Target, a VOC domain-containing protein from Fundidesulfovibrio (possibly one domain of it): MSAVSLTPNLMVENVHRAAAFWCGLLGFTFRMGVDSARGFHQALDPGADLVYAQFVSGSCEVMVQRRDSLGGELPLLAGRPTGGAFTLYLQVDDLEALHARLKDAVTTVKGPETAFYGMREWYVTDPDGTVVCLAQPAGA

Starting binder, a 114-residue nanobody: QVQLVESGGGLVQVGGSLRLSCVVSGSISIYNIMGWYRQAPGKRREMVADIYVDGDADYAGSVKGRFTISRDNAKKTSYLQMNNVKPEDTGVYYCRLLGLNKYWGQGTQVTVSS

In silico complex, binder last:
């Protein structure tokens, strides 16, 4: 058996805050969301009580799910802190422009700096503490 | 063209209240963060409050409990209600719109007098 795709589903406290980060700041597209009444949304409705959303950029996809929804489906996760013990490595097409725009708006964990393997890397947190490495080949 | 216009600044007595407004003109993405920042004389510009499209908000510790940010998405307007103001609240208040682009207003002066 071969894997077909892999998509992180991040536990979040507020889907609209997650959309502000992924779509508003990072330029992902809101593909769809689900509200607390199982209603489907193809565009962000600020008044909707969203429990889940999909964000896409090219072939990249991230899903987010609100704690009460995800914890209800998977009780093992209900009490865990958001953010997890992992990083998401996101290669971008213009890291320096992104940093110039966002450096005062997001929390920096580390960098920007050039790693020994030739990648320019800037580690930030999203609103829920998920660590995202924004990366680009050095000299690009 | 996106433009941000603040209003409502002025002189206010210690312990008083003031309400600032910021109107955004032009086409903007719904996935934005509106905010208020301030700059006191001789200090760096600092965050006061940010508000998301669903009305959820973050505040600087120095204003939490005294200031309230709100927004009207239909009018593309954010408001900063400043209550129980202190001399430390004196400065130029700037509205900010953050998304795929970053925009600032020209600023409105708030002066807290004793």

The site on the target consists of helical residues (His16, Arg17, Ala19, Ala20, Cys23 to Leu25, Arg101), Phe30 on a strand, and loop residues including Asn14, Leu44, Pro46 and Asp104. The binder's CDR1 lies against the nonpolar patch around Phe30 and Leu44, CDR2 faces Asn14 to Ala20, and CDR3 meets Gly24, Leu25 and Arg101. Numbering is sequential along each chain and follows no antibody scheme. All structures and outcomes here are computed predictions, not measurements.

## Candidate 1: L100Q

The binder's CDR3 Leu100 hydrogen-bonds through its backbone to the target's Gly24 backbone and to Arg101. The binder with L100Q is a stronger predicted hit than the starting design, and the replacement is carried forward. Gln100 keeps both bonds, so the contacts do not explain the gain. A polar side chain may simply suit this spot beside an arginine.

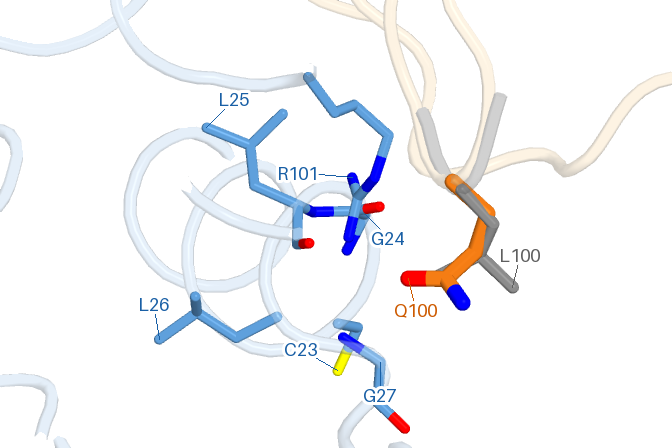
L100Q near the target's Gly24 and Arg101, with the old side chain gray, the new one orange and target residues blue. The close-ups each come from a single predicted structure, whose polar contacts are dashed; the text follows the consensus of the predictions, so the two can differ.

## Candidate 2: K102L

Lys102, also in CDR3, hydrogen-bonds to the backbone of the target's Arg101. The K102L variant's modelled binding roughly parallels the best design so far, and lysine stays. Leu102 gives up that bond and rests against the target's Asp104, while the binder's Ala57 loses its bond to Arg17. The lysine's bond appears dispensable.

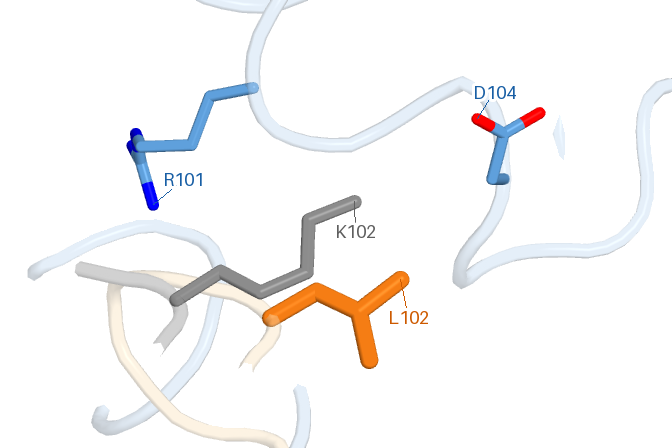
K102L with the target's Arg101 and Asp104.

## Candidate 3: Y52N

Tyr52 in CDR2 lies against the target's Arg17 and Ala20. With Y52N in place, predicted binding falls sharply. No reliable pose emerges. Asparagine is probably too small and polar to cover this helix face as the ring does.

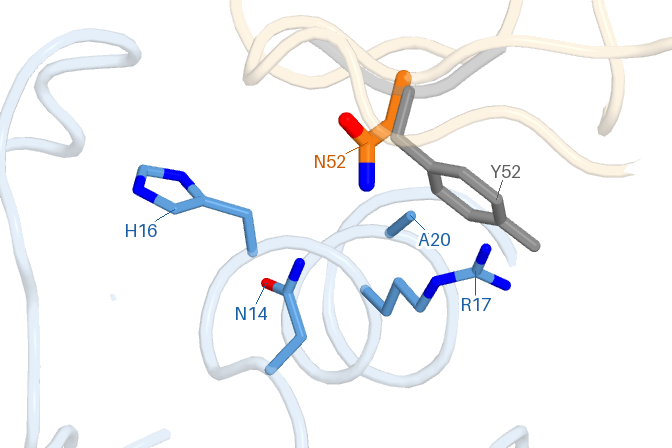
Y52N laid onto the earlier pose, near the target's Arg17 and Ala20.

## Candidate 4: A57W

Ala57 in CDR2 uses its backbone to hydrogen-bond to the target's Arg17. Expected affinity is compromised by A57W. Trp57 keeps that bond, and the binder's Gln100 gains one to the target's Gly24 backbone. The contacts leave the loss unexplained, though the large ring finds no packing partner on the target.

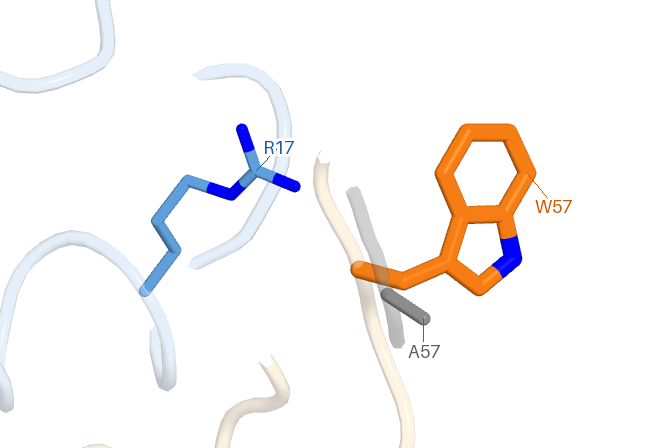
A57W beside the target's Arg17.

## Candidate 5: N101V

The binder's Asn101, in CDR3, only grazes the target's Arg101. N101V gives a predicted hit comparable to the best design so far and is not kept. Valine is just as peripheral, which probably explains the tolerance. New bonds from the binder's Gln100 to the backbone of the target's Gly24 and Leu25 bring no clear benefit.

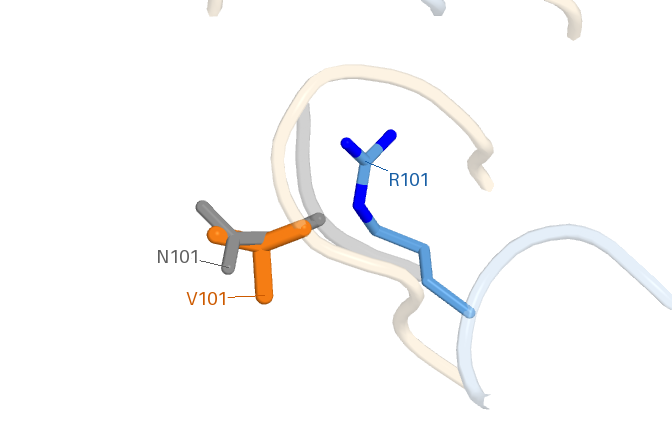
The binder's N101V beside the target's Arg101.

## Candidate 6: Q100M

The binder's Gln100 holds the backbone bonds to the target's Gly24 and Arg101. In the model, the Q100M variant's binding underperforms the best design so far. Met100 retains both bonds and adds packing against the target's Gly27 and Arg101. Since leucine and methionine both trail glutamine, polarity seems to matter more here than extra nonpolar contact.

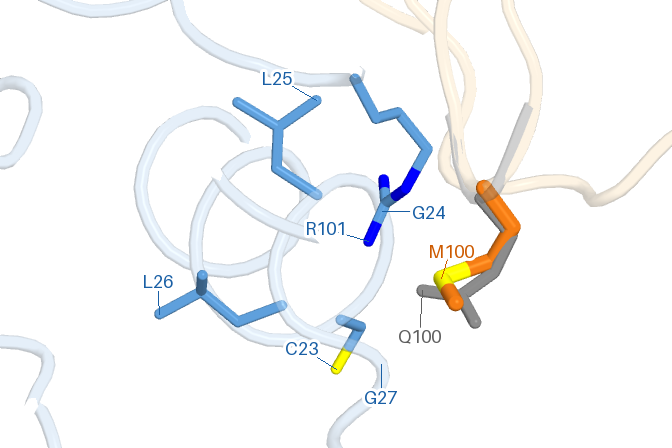
Q100M with the target's Gly24, Gly27 and Arg101.

## Candidate 7: Y31F

Tyr31 in CDR1 sits against the target's Cys23, Gly24, Phe30 and Leu44. With Y31F in place, computed binding rises, and this becomes the best design so far. Phe31 still meets Cys23, Phe30 and Leu44, and trades Gly24 for Ala19. This largely nonpolar patch likely prefers a ring without a hydroxyl, which is costly to bury unpaired.

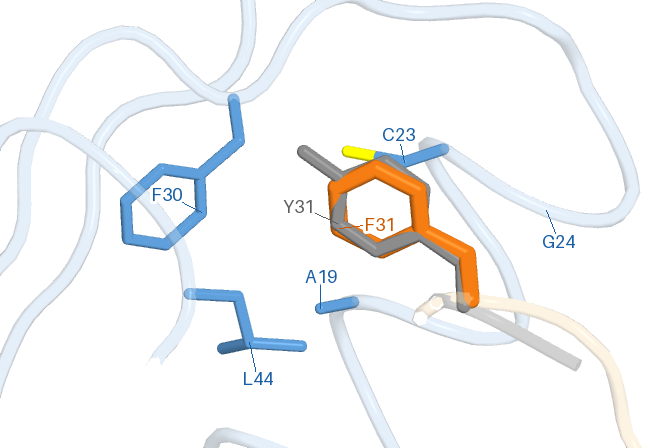
Y31F among the target's Ala19, Cys23, Phe30 and Leu44.

## Candidate 8: D54E

Asp54 in CDR2 hydrogen-bonds to the target's Asn14 and leans on His16. Predicted affinity is severely compromised by D54E. Glu54 keeps both contacts, but the binder's Asp56 loses its bond to Asn14 and gains packing against Arg17. The charge is unchanged, so the extra methylene probably upsets a closely spaced polar network.

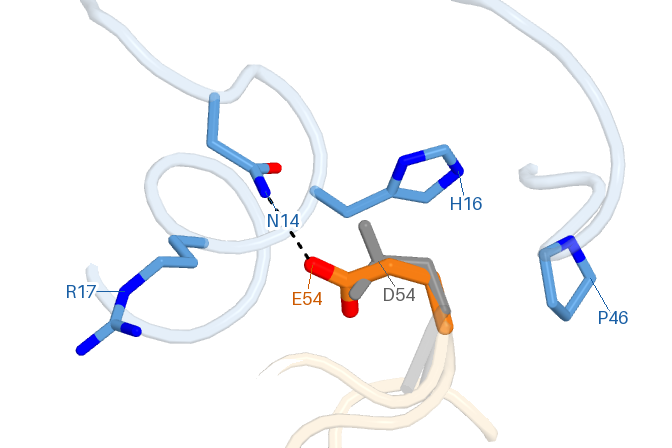
D54E near the target's Asn14, His16 and Arg17.

## Candidate 9: G99M

The backbone of Gly99 in CDR3 hydrogen-bonds to the target's Arg101. The binder with G99M is a far weaker predicted hit than the best design so far. The model cannot place it with confidence. There may be no room for a long side chain, or the loop may need a backbone shape that glycine adopts most easily.

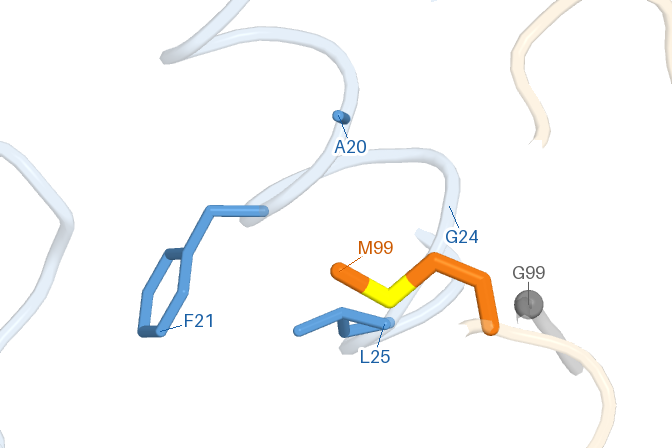
G99M overlaid on the earlier pose, near the target's Ala20, Gly24 and Leu25.

## Candidate 10: N101Y

The binder's Asn101 has only marginal contact with the target's Arg101. The N101Y variant's modelled binding underperforms the best design so far by a wide margin. Its pose is uncertain, leaving no contacts to explain why. Since valine is tolerated, the ring's bulk may disturb CDR3.

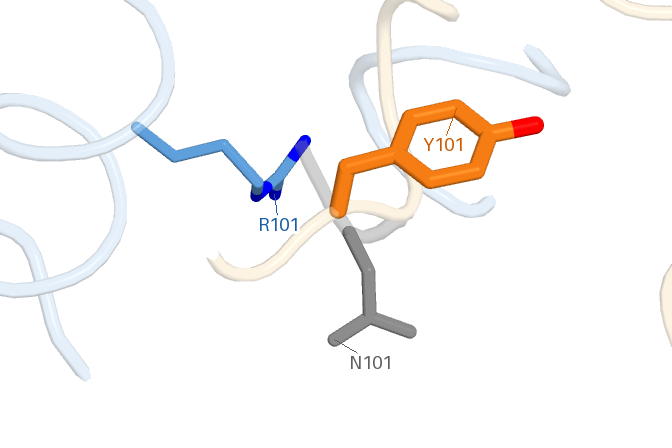
The binder's N101Y laid onto the earlier pose, beside the target's Arg101.

## Candidate 11: A57Y

In the best design so far, the binder's Ala57 just brushes the target's Arg17. With A57Y in place, expected binding falls steeply. Tyr57 makes a backbone bond to Arg17, and the binder's Gln100 gains a bond to the target's Cys23 backbone, neither of which accounts for the drop. As with tryptophan, a large ring may distort CDR2.

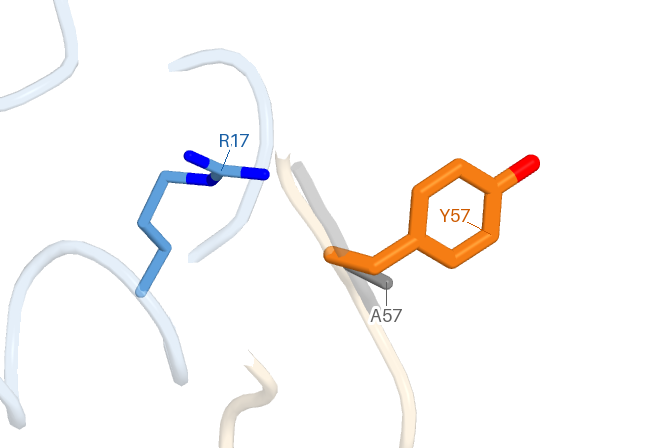
A57Y beside the target's Arg17.

## Candidate 12: D56Y

Asp56 in CDR2 hydrogen-bonds to the target's Asn14 and forms a salt bridge with Arg17. Predicted affinity improves with D56Y, which joins L100Q and Y31F in the best design so far. Tyr56 packs against both residues instead. The binder's Asp54 gains a bond to the target's His16 and Phe31 regains Gly24, while Gly99 and Lys102 lose their bonds to the target's Arg101. A flat ring against the amide and arginine may be worth more than the salt bridge, especially as the binder's Asp58 still pairs with Arg17.

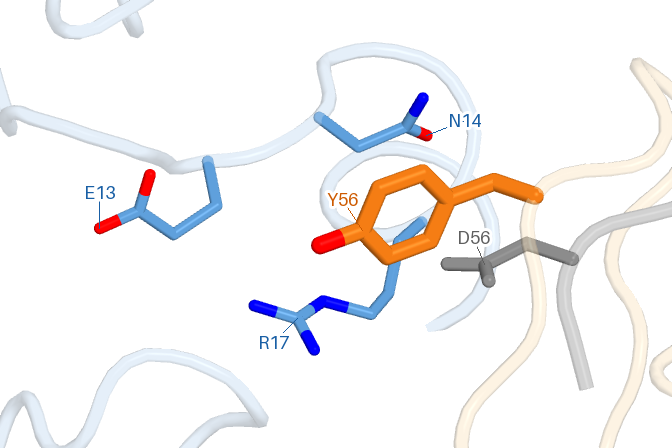
D56Y with the target's Glu13, Asn14 and Arg17.

## Candidate 13: Y56L

The binder's Tyr56 covers the target's Asn14 and Arg17. Y56L makes a weaker predicted hit than the best design so far. Leu56 touches the same pair, and the binder's Gly99 recovers its bond to the target's Arg101. Nonpolar contact alone seems insufficient, suggesting that tyrosine's aromatic face or hydroxyl matters.

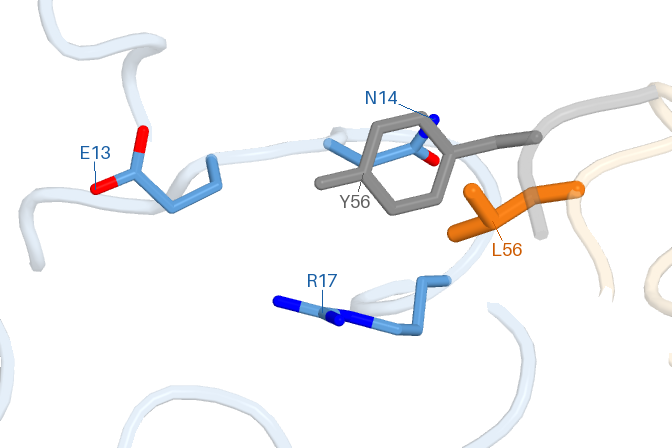
Y56L with the target's Glu13, Asn14 and Arg17.

## Candidate 14: G99F

The binder's Gly99 now lightly touches the target's Gly24, Leu25 and Arg101. The G99F variant's computed binding lags far behind the best design so far. As with methionine, no dependable pose results, again suggesting a need for glycine's small size or flexibility.

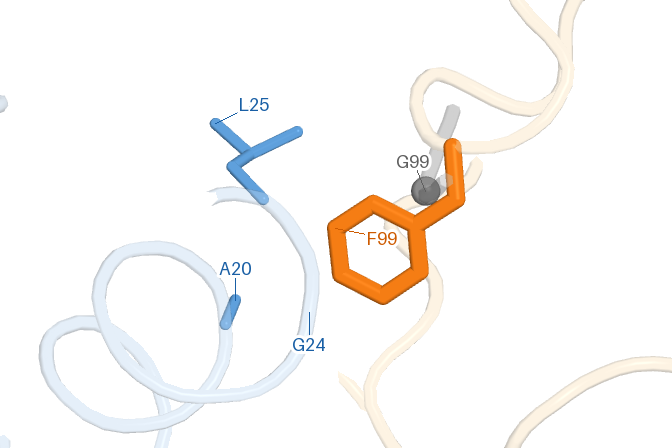
G99F near the target's Ala20, Gly24 and Leu25.

## Candidate 15: D54W

The binder's Asp54 hydrogen-bonds to the target's Asn14 and His16 and also packs against the latter. With D54W in place, predicted binding falls drastically. The model settles on no trustworthy arrangement. Tryptophan removes the carboxylate and adds bulk where even glutamate appears too long.

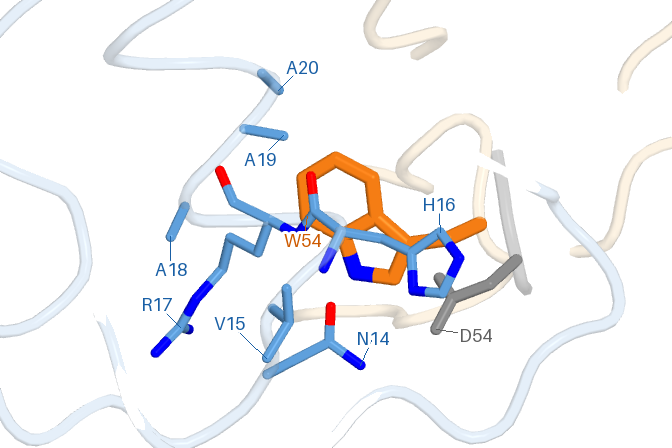
D54W overlaid on the earlier pose, near the target's Asn14, His16 and Arg17.

## Candidate 16: D58Y

Asp58 in CDR2 forms a salt bridge with the target's Arg17. Expected affinity is heavily compromised by D58Y. The complex can no longer be modelled with confidence. With position 56 already neutral, this replacement removes Arg17's remaining salt bridge, which probably anchors the loop.

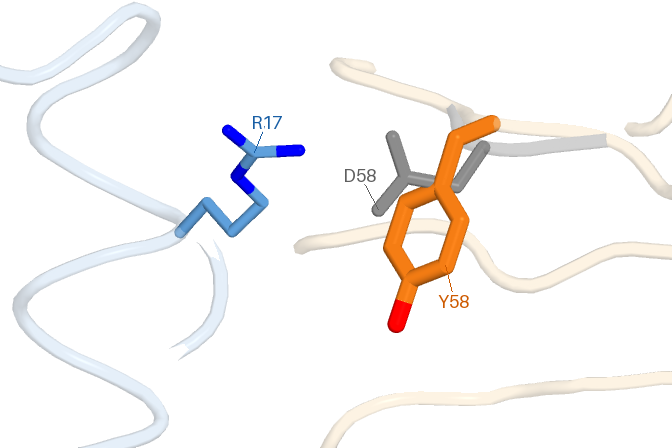
D58Y laid onto the earlier pose, beside the target's Arg17.

## The resulting design

The best design overall is candidate 12, carrying Y31F, D56Y and L100Q: QVQLVESGGGLVQVGGSLRLSCVVSGSISIFNIMGWYRQAPGKRREMVADIYVDGYADYAGSVKGRFTISRDNAKKTSYLQMNNVKPEDTGVYYCRLLGQNKYWGQGTQVTVSS

It is predicted to bind far better than the starting design, and its interface is modelled with confidence.

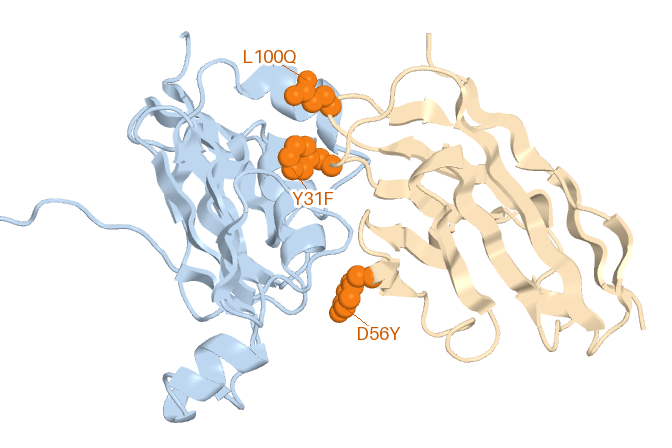
The final complex, with the target pale blue, the binder pale orange and the side chains that differ from the start as orange spheres.

## What this target wants

Around the target's Asn14, His16 and Arg17, the predictions favor short acids at binder positions 54 and 58, to supply hydrogen bonds and a salt bridge, and tyrosines at 52 and 56 to cover the arginine. On the nonpolar patch around the target's Cys23, Phe30 and Leu44, they favor phenylalanine at binder position 31. The binder's Ile30, Ile33, Val53 and Leu98 add packing but are untested. In CDR3, the preference is for glycine at 99 and polar glutamine at 100, whose backbone bonds to the target's Gly24 and Arg101.

The predictions argue against large rings at binder positions 57 and 101, bulk at 99, a longer side chain at 54, and losing the ring at 52 or the acid at 58. Valine at 101 and leucine at 102 are tolerated without clear gain, and added contacts alone are a poor guide to predicted binding.